Engineer: The target is a DUF427 domain-containing protein from Nitratireductor sp.

Its sequence, possibly one domain of the protein: MFPETNPAPGFKMHPEHKVETRLYRGKVRVHADGTPVAETQYAVVVEETNHAPVYYIPFDDIDEQLLTPSNHVTRCPFKGKARYWNLKIGEHEIDNAVWAYETPYDEVLELAGLAAFFPNKVAVEVSDG

The starting design, an 84-residue minibinder: NPKAIKEKEMRRAGEKAEAALAKGPAALASMIANATGLPLDIKIYYDVIGEYAKEAANPKTSQKRKDEALELIRDLIGGLKQPQ

Predicted complex (target, then binder):
């Protein structure tokens, strides 16, 4: 039978690496080329060793009409398999601007149903509310 | 002479890498990240890739699990280029 657990392999070999998640108590807004893409008060912020904080946004708070699927796939040894979307704003397409962990490892199950944006490809604005 | 400068820099980097490895794998990973601009996560990715590669090479591993391990390795290599 399947094991009921899906632990991240990275922590076994690198227990010093930290990935901490918490509900962000403020507002996160995302704009691409001046167009609103997402806005939420229910982001999960991830604070990870050697990473800037990353704000994961519920898909319900993202304008999914602007997303087109991508064939790009990666894997993080701590968070799981990431899939990607492009953003399409009129005729402009921003490649692989959005990612999500659809089946996150056990340590970050909170990321399921959420997506994040690359701040070097889109404007990610974080405020206290 | 840009070629001679590059060759000297590479030799010096190799000497520093050997000294860092003598102190342990974490010191080597930190030195490589600082010298190349690559993220410190590169060693973590290689360690995890190595474990899946060992599993895929084990003759007792089922074919289904070998295929899964190879897929995990491919995805990890992709993540190594731009970790999230």
């Amino acid at each position: 039978m399947f094991p009921e657990t899906n632990p991240a392999p990275g922590f076994k070999m690198h227990p010093e690496h930290k990935v901490e998640t918490r509900l962000y108590r403020g507002k996160v807004r995302v704009h691409a080329d001046g167009t609103p893409v997402a806005e939420t008060q229910y982001a999960v912020v991830v604070e990870e060793t050697n990473h800037a904080p990353v704000y994961y946004i519920p898909f319900d708070d993202i304008d999914e009409q602007l997303l087109t699927p991508s064939n790009h796939v990666t894997r993080c040894p701590f968070k799981g398999k990431a899939r990607y979307w492009n953003l399409k704003i009129g005729e402009h397409e921003i490649d692989n601007a959005v990612w999500a962990y659809e089946t996150p490892y056990d340590e970050v199950l909170e990321l399921a149903g959420l997506a994040a944006f690359f701040p070097n490809k889109v404007a990610v604005e974080v405020s206290d509310g | 002479n840009p070629k001679a400068i590059k060759e000297k820099e590479m030799r010096r980097a190799g000497e520093k890498a050997e000294a860092a490895l003598a102190k342990g794998p974490a010191a080597l990973a930190s030195m490589i990240a600082n010298a190349t601009g690559l993220p410190l996560d590169i060693k973590i990715y290689y360690d995890v890739i190595g474990e899946y590669a060992k599993e895929a090479a084990n003759p007792k591993t089922s074919q289904k699990r070998k295929d899964e391990a190879l897929e995990l390795i491919r995805d990890l290599i992709g993540g190594l280029k731009q970790p999230q």

What is the site like?

Analyst: The binder's third helix lies against target Pro9, Met13, His14, Pro77 and Phe78. Its fourth helix meets the strand carrying target Arg75, and its tail reaches target Tyr84 and Trp99. All structures and outcomes here are computed, with nothing measured in a lab.

Engineer: Taking the start as the incumbent, our best design so far, how does the binder change Pro39Ser compare?

Analyst: It probably outperforms the start and becomes the incumbent. Neither residue at this loop position keeps a steady target contact, although binder Asp75 now rests against target Thr74. Removing proline may let the loop settle differently, but the contacts offer no direct explanation.

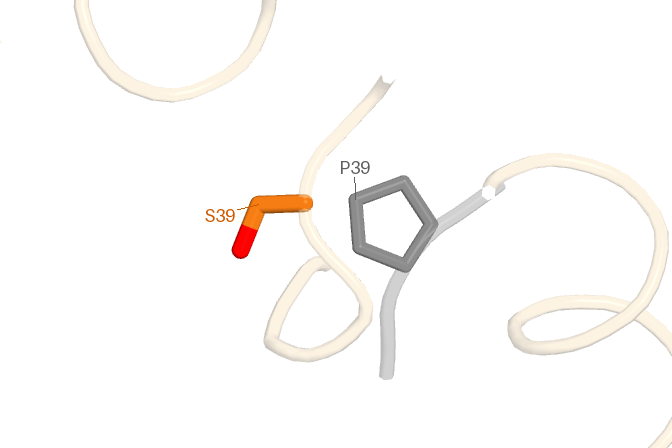
Pro39Ser, with the old side chain gray and the new one orange; target residues, blue in close-ups, are too distant to appear here. Throughout, dashed lines are the polar contacts of just the one model drawn; the text counts only contacts that most of the models share.

Engineer: For Asp41Glu, which way does binding move?

Analyst: Sharply upward in the prediction, so this mutant takes over. In the third helix, Asp41 hydrogen-bonds to target Asn50 but sits near the like charge of target Glu48. The longer glutamate bonds to target His51 instead, perhaps easing repulsion in this setting. Binder Glu71 also gains a salt bridge to target Lys81.

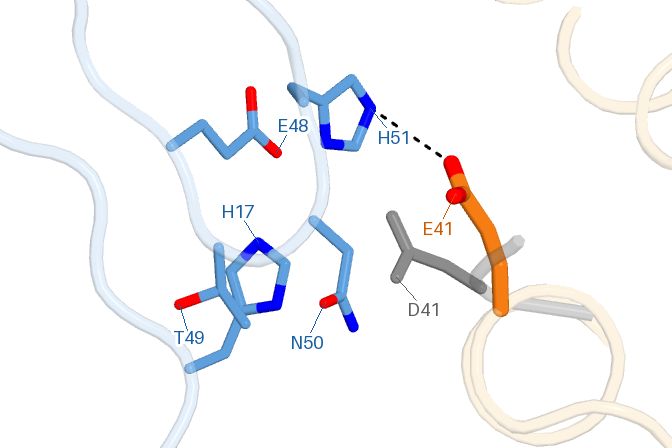
Asp41Glu beside target Glu48, Asn50 and His51.

Engineer: With Asp47Glu, Glu51Ser and Gln84Phe, do we lose, keep or gain affinity?

Analyst: Predicted affinity falls, and the incumbent stays. Glu47 keeps the hydrogen bond to target His14, but both helix changes give up packing on target Met13. In the tail, phenylalanine lies against target Val54 and Trp99 but cannot make glutamine's hydrogen bonds to target Thr74, Tyr84 and Tyr101. Either loss could matter.

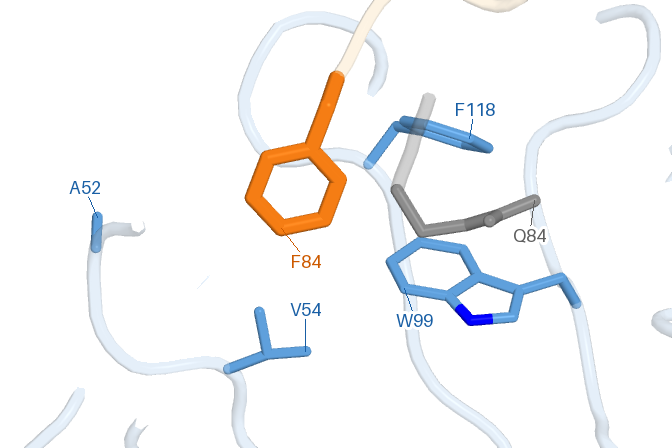
Gln84Phe near target Val54, Trp99 and Phe118, with the old binder laid onto the new pose.

Engineer: Suppose we introduce Asp47Glu, Asp75Arg and Leu76Ile. What happens to binding?

Analyst: Predicted binding drops steeply. In the incumbent, Asp75 shares a backbone hydrogen bond with target Arg75, and Leu76 rests on target Arg75 and Pro77. The mutant cannot be placed reliably. One arginine facing another could repel, but no change is isolated.

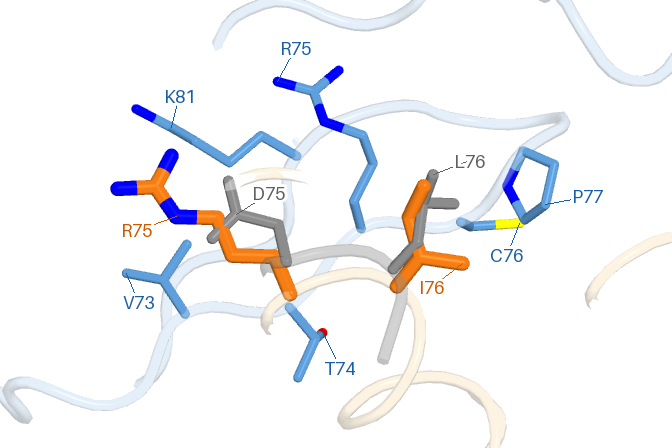
Asp75Arg and Leu76Ile with target Arg75, Pro77 and Lys81.

Engineer: With Lys43Asn, Asp47Asn and Gly79Thr, would the complex be more or less stable?

Analyst: Much less stable, as modelled. Both asparagines keep their predecessors' contacts around target His14. Where Gly79 only grazes the strand, threonine presses on target Thr74 and bonds to the backbone of target Arg75. Binder Asp75 gains salt bridges, but binder Glu41 and Glu71 lose their links to target His51 and Lys81. The added bulk may shift the binder.

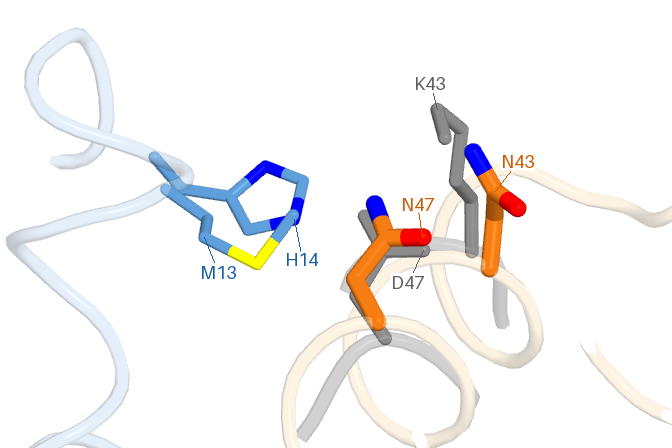
Asp47Asn and Lys43Asn beside target Met13 and His14.

Engineer: What do Val48Ser, Glu51Tyr and Gln82Leu mean for target engagement?

Analyst: Probably far weaker engagement. Serine loses valine's nonpolar contact with target Pro9, and tyrosine loses glutamate's hold on target Met13. In the tail, Leu82 trades a hydrogen bond to target His72 for packing against target Tyr84. Their separate costs are unknown.

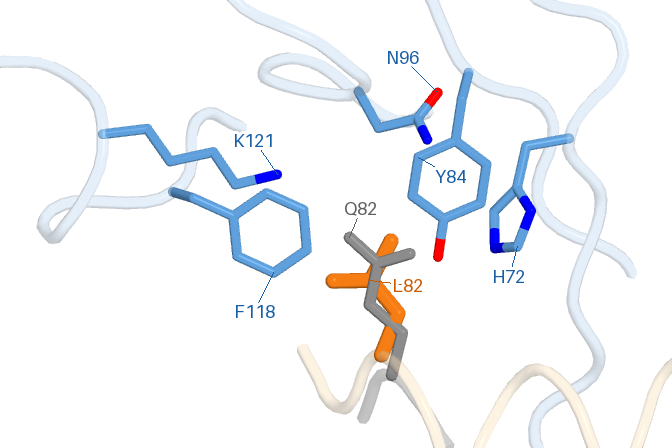
Gln82Leu among target His72, Tyr84 and Phe118.

Engineer: How does Leu40Tyr compare with the incumbent?

Analyst: It probably matches it and is not carried forward. Leucine, at the start of the third helix, only brushes target Asn50. Tyrosine bonds to target His17 and leans on Thr49 of the target. Binder Glu41, however, now sits near target Glu48, which may offset the gain.

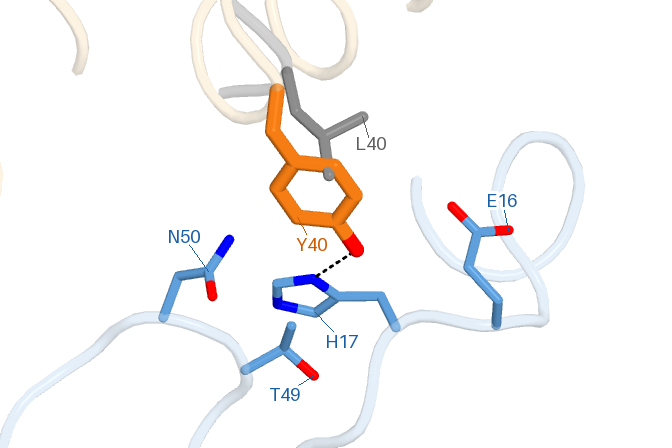
Leu40Tyr with target Glu16, His17, Thr49 and Asn50.

Engineer: For Glu41Phe, Asp47Glu and Leu72Ile, which direction does binding take?

Analyst: Downward, by prediction. Phe41 touches target His51 without the hydrogen bond, Glu47 again leaves target Met13, and Ile72 keeps leucine's contact with target Arg75. Every mutant carrying Glu47 has fared worse, but always alongside other changes.

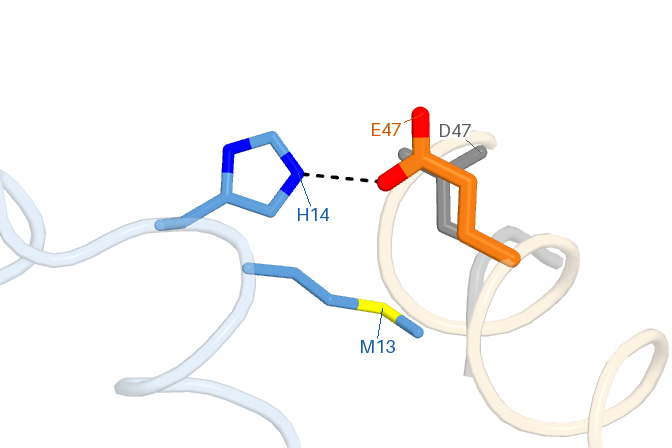
Asp47Glu beside target Met13 and His14.

Engineer: If we make Lys43Ser, Asp75Tyr and Leu76Asp, what becomes of affinity?

Analyst: Expected affinity falls a long way, and no dependable arrangement emerges. Lys43 has little contact to lose, whereas binder Asp75 and Leu76 both sit against target Arg75. Putting a charge where leucine covers target Pro77 is a plausible cost, though unproven.

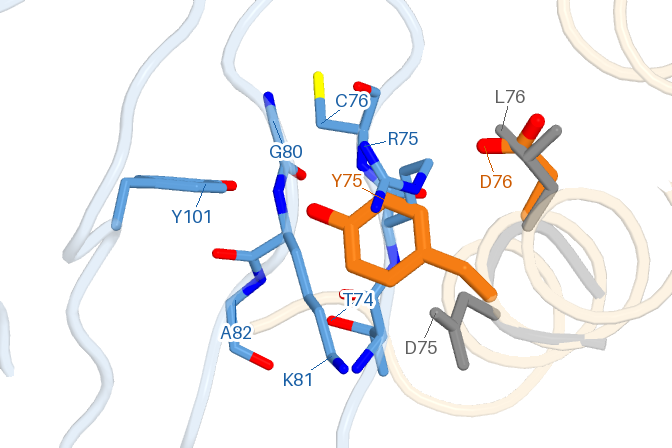
Asp75Tyr and Leu76Asp, laid onto the earlier design's pose, near target Thr74, Arg75 and Lys81.

Engineer: Say Ile44Asn, Asp47Trp and Gly79Trp go in. How does binding respond?

Analyst: Computed binding decreases greatly, with the pose too uncertain to read new contacts. Ile44 normally nestles against target His14, Pro77 and Phe78, a largely nonpolar patch that asparagine may suit poorly. The two tryptophans could also crowd the interface.

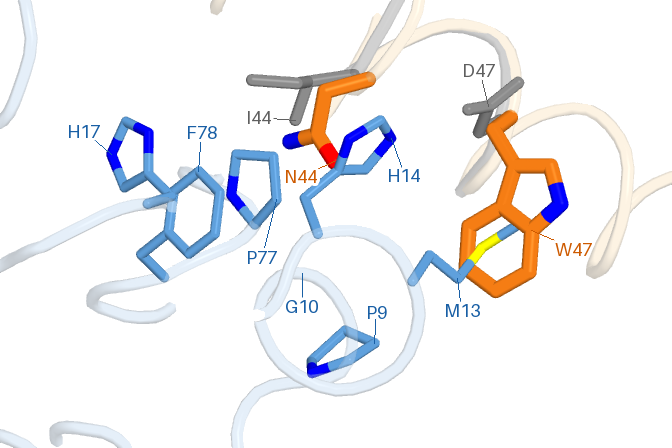
Asp47Trp and Ile44Asn, laid onto the earlier design's pose, near target Met13, His14, Pro77 and Phe78.

Engineer: Would Gly78Ala make the complex more or less stable?

Analyst: About equally stable in the model, so the incumbent stands. The added methyl in the fourth helix turns a glancing touch on target Thr74 into packing, while target Phe118 switches from binder Gln82 to Gln84.

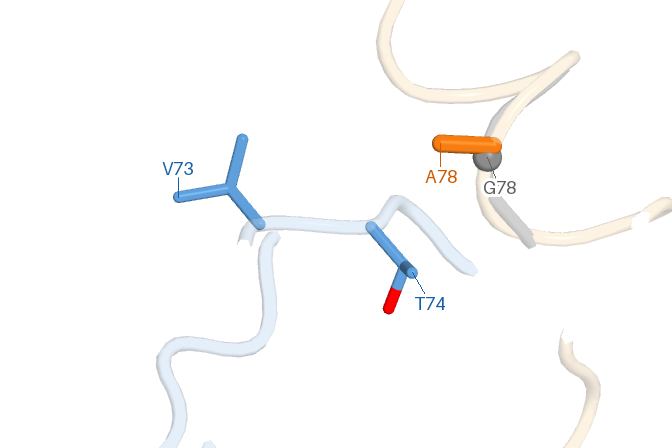
Gly78Ala beside target Val73 and Thr74.

Engineer: Predict the consequence of Glu15Ile for engagement.

Analyst: Probably no change, and it is not kept. This first-helix position makes no lasting target contact with either side chain.

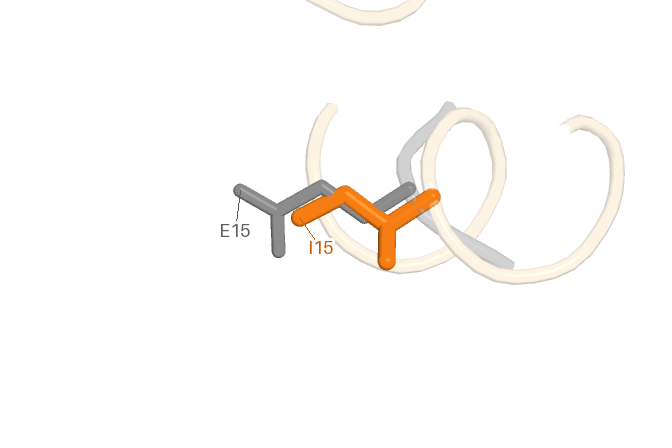
Glu15Ile, with no target residue near enough to draw.

Engineer: Evaluate Tyr46Trp against the incumbent.

Analyst: They are probably level, so tyrosine stays. Although position 46 belongs to the third helix, neither ring engages the target steadily.

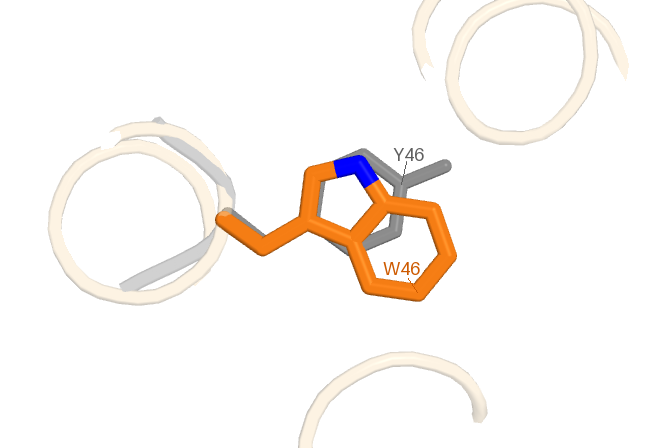
Tyr46Trp, with no target residue within drawing range.

Engineer: Which way does Leu72Glu move binding?

Analyst: Neither way appreciably, as predicted, and leucine remains. Leucine lies against target Arg75, while glutamate scarcely reaches it and forms no salt bridge despite the opposite charge. That packing therefore seems dispensable.

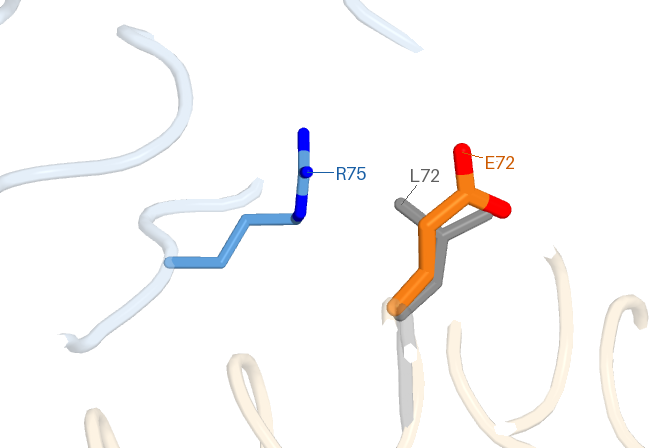
Leu72Glu beside target Arg75.

Engineer: With Val48Phe, Tyr52Val and Asp75Tyr, is affinity gained, kept or lost?

Analyst: Predicted affinity falls heavily. Phe48 spreads from target Pro9 onto Gly10, Met13 and Pro77, and Val52 loses a faint touch on that same Pro9. Tyr75 keeps the backbone bond and adds target Val73 and Thr74. Yet binder Glu41, Ile44 and Glu51 lose contact with target His51, Pro77 and Met13 respectively, suggesting that the large rings displace other interactions.

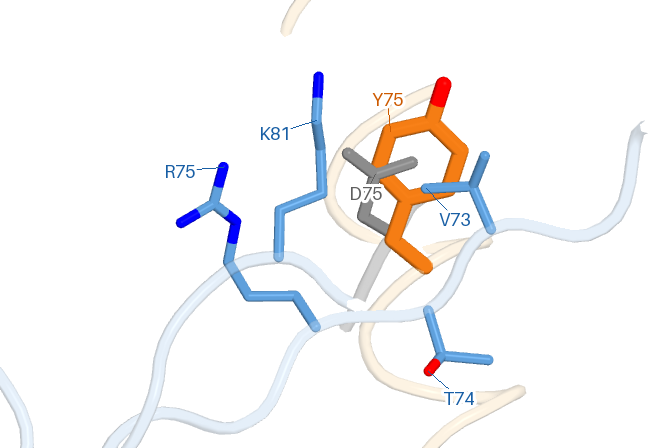
Asp75Tyr with target Val73, Thr74, Arg75 and Lys81.

Engineer: Suppose we introduce Leu40Tyr, Glu41Asp and Gly78Ala. What happens to binding?

Analyst: Predicted binding increases, and this mutant becomes the incumbent. Where leucine hardly reaches the target, Tyr40 bonds to target Glu16 and His17 and rests on Thr49. Asp41 exchanges target His51 for Asn50, and Ala78 settles on target Thr74.

Tyr40 and Ala78 are each neutral alone, and aspartate is far behind glutamate when its neighbour is Leu40, so the changes appear to depend on one another. The shorter acid may fit better beside tyrosine, but no mutant isolates that pair.

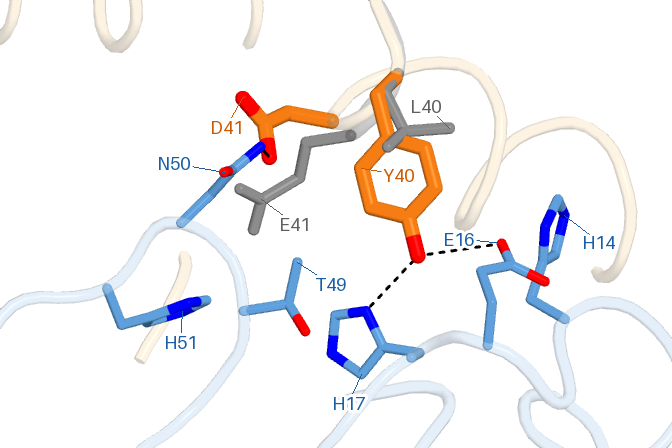
Leu40Tyr and Glu41Asp with target Glu16, His17, Thr49, Asn50 and His51.

Engineer: Which design is best overall?

Analyst: That one, with a confidently modelled interface and a far better prediction than the start. It carries Pro39Ser, Leu40Tyr and Gly78Ala, with position 41 back to aspartate.

Its sequence: NPKAIKEKEMRRAGEKAEAALAKGPAALASMIANATGLSYDIKIYYDVIGEYAKEAANPKTSQKRKDEALELIRDLIAGLKQPQ

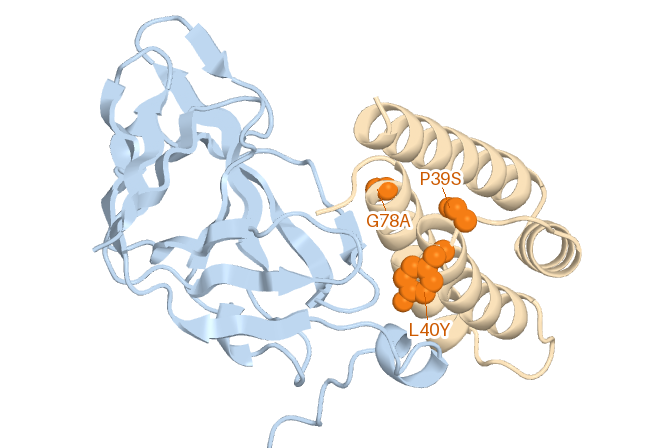
The final complex, with the target pale blue, the binder pale orange and side chains that differ from the start as orange spheres.

Engineer: What does this target want from a binder?

Analyst: The predictions favor a nonpolar centre: binder Ile44 on target His14 and Phe78, Val48 on target Pro9, and Tyr45 and Leu76 on target Pro77. Around it, they favor polar side chains: Asp47 bonding to target His14, Glu51 along target Met13, Asp75 backbone to backbone with target Arg75, and the binder's Gln82 and Gln84 hydrogen-bonding from the tail. These preferences are inferred from contacts and grouped changes.

Binder positions 40 and 41 seem best chosen together, with glutamate beside leucine or, better still in the presence of Ala78, aspartate beside tyrosine. Serine is favored over proline at 39, while 15, 46 and 72 tolerate the replacements tried.

The predictions disfavor combinations that make binder positions 44, 48 or 76 polar, add bulk at 48, 75 or 79, or strip the tail's hydrogen bonds. A new contact needs weighing against those it displaces.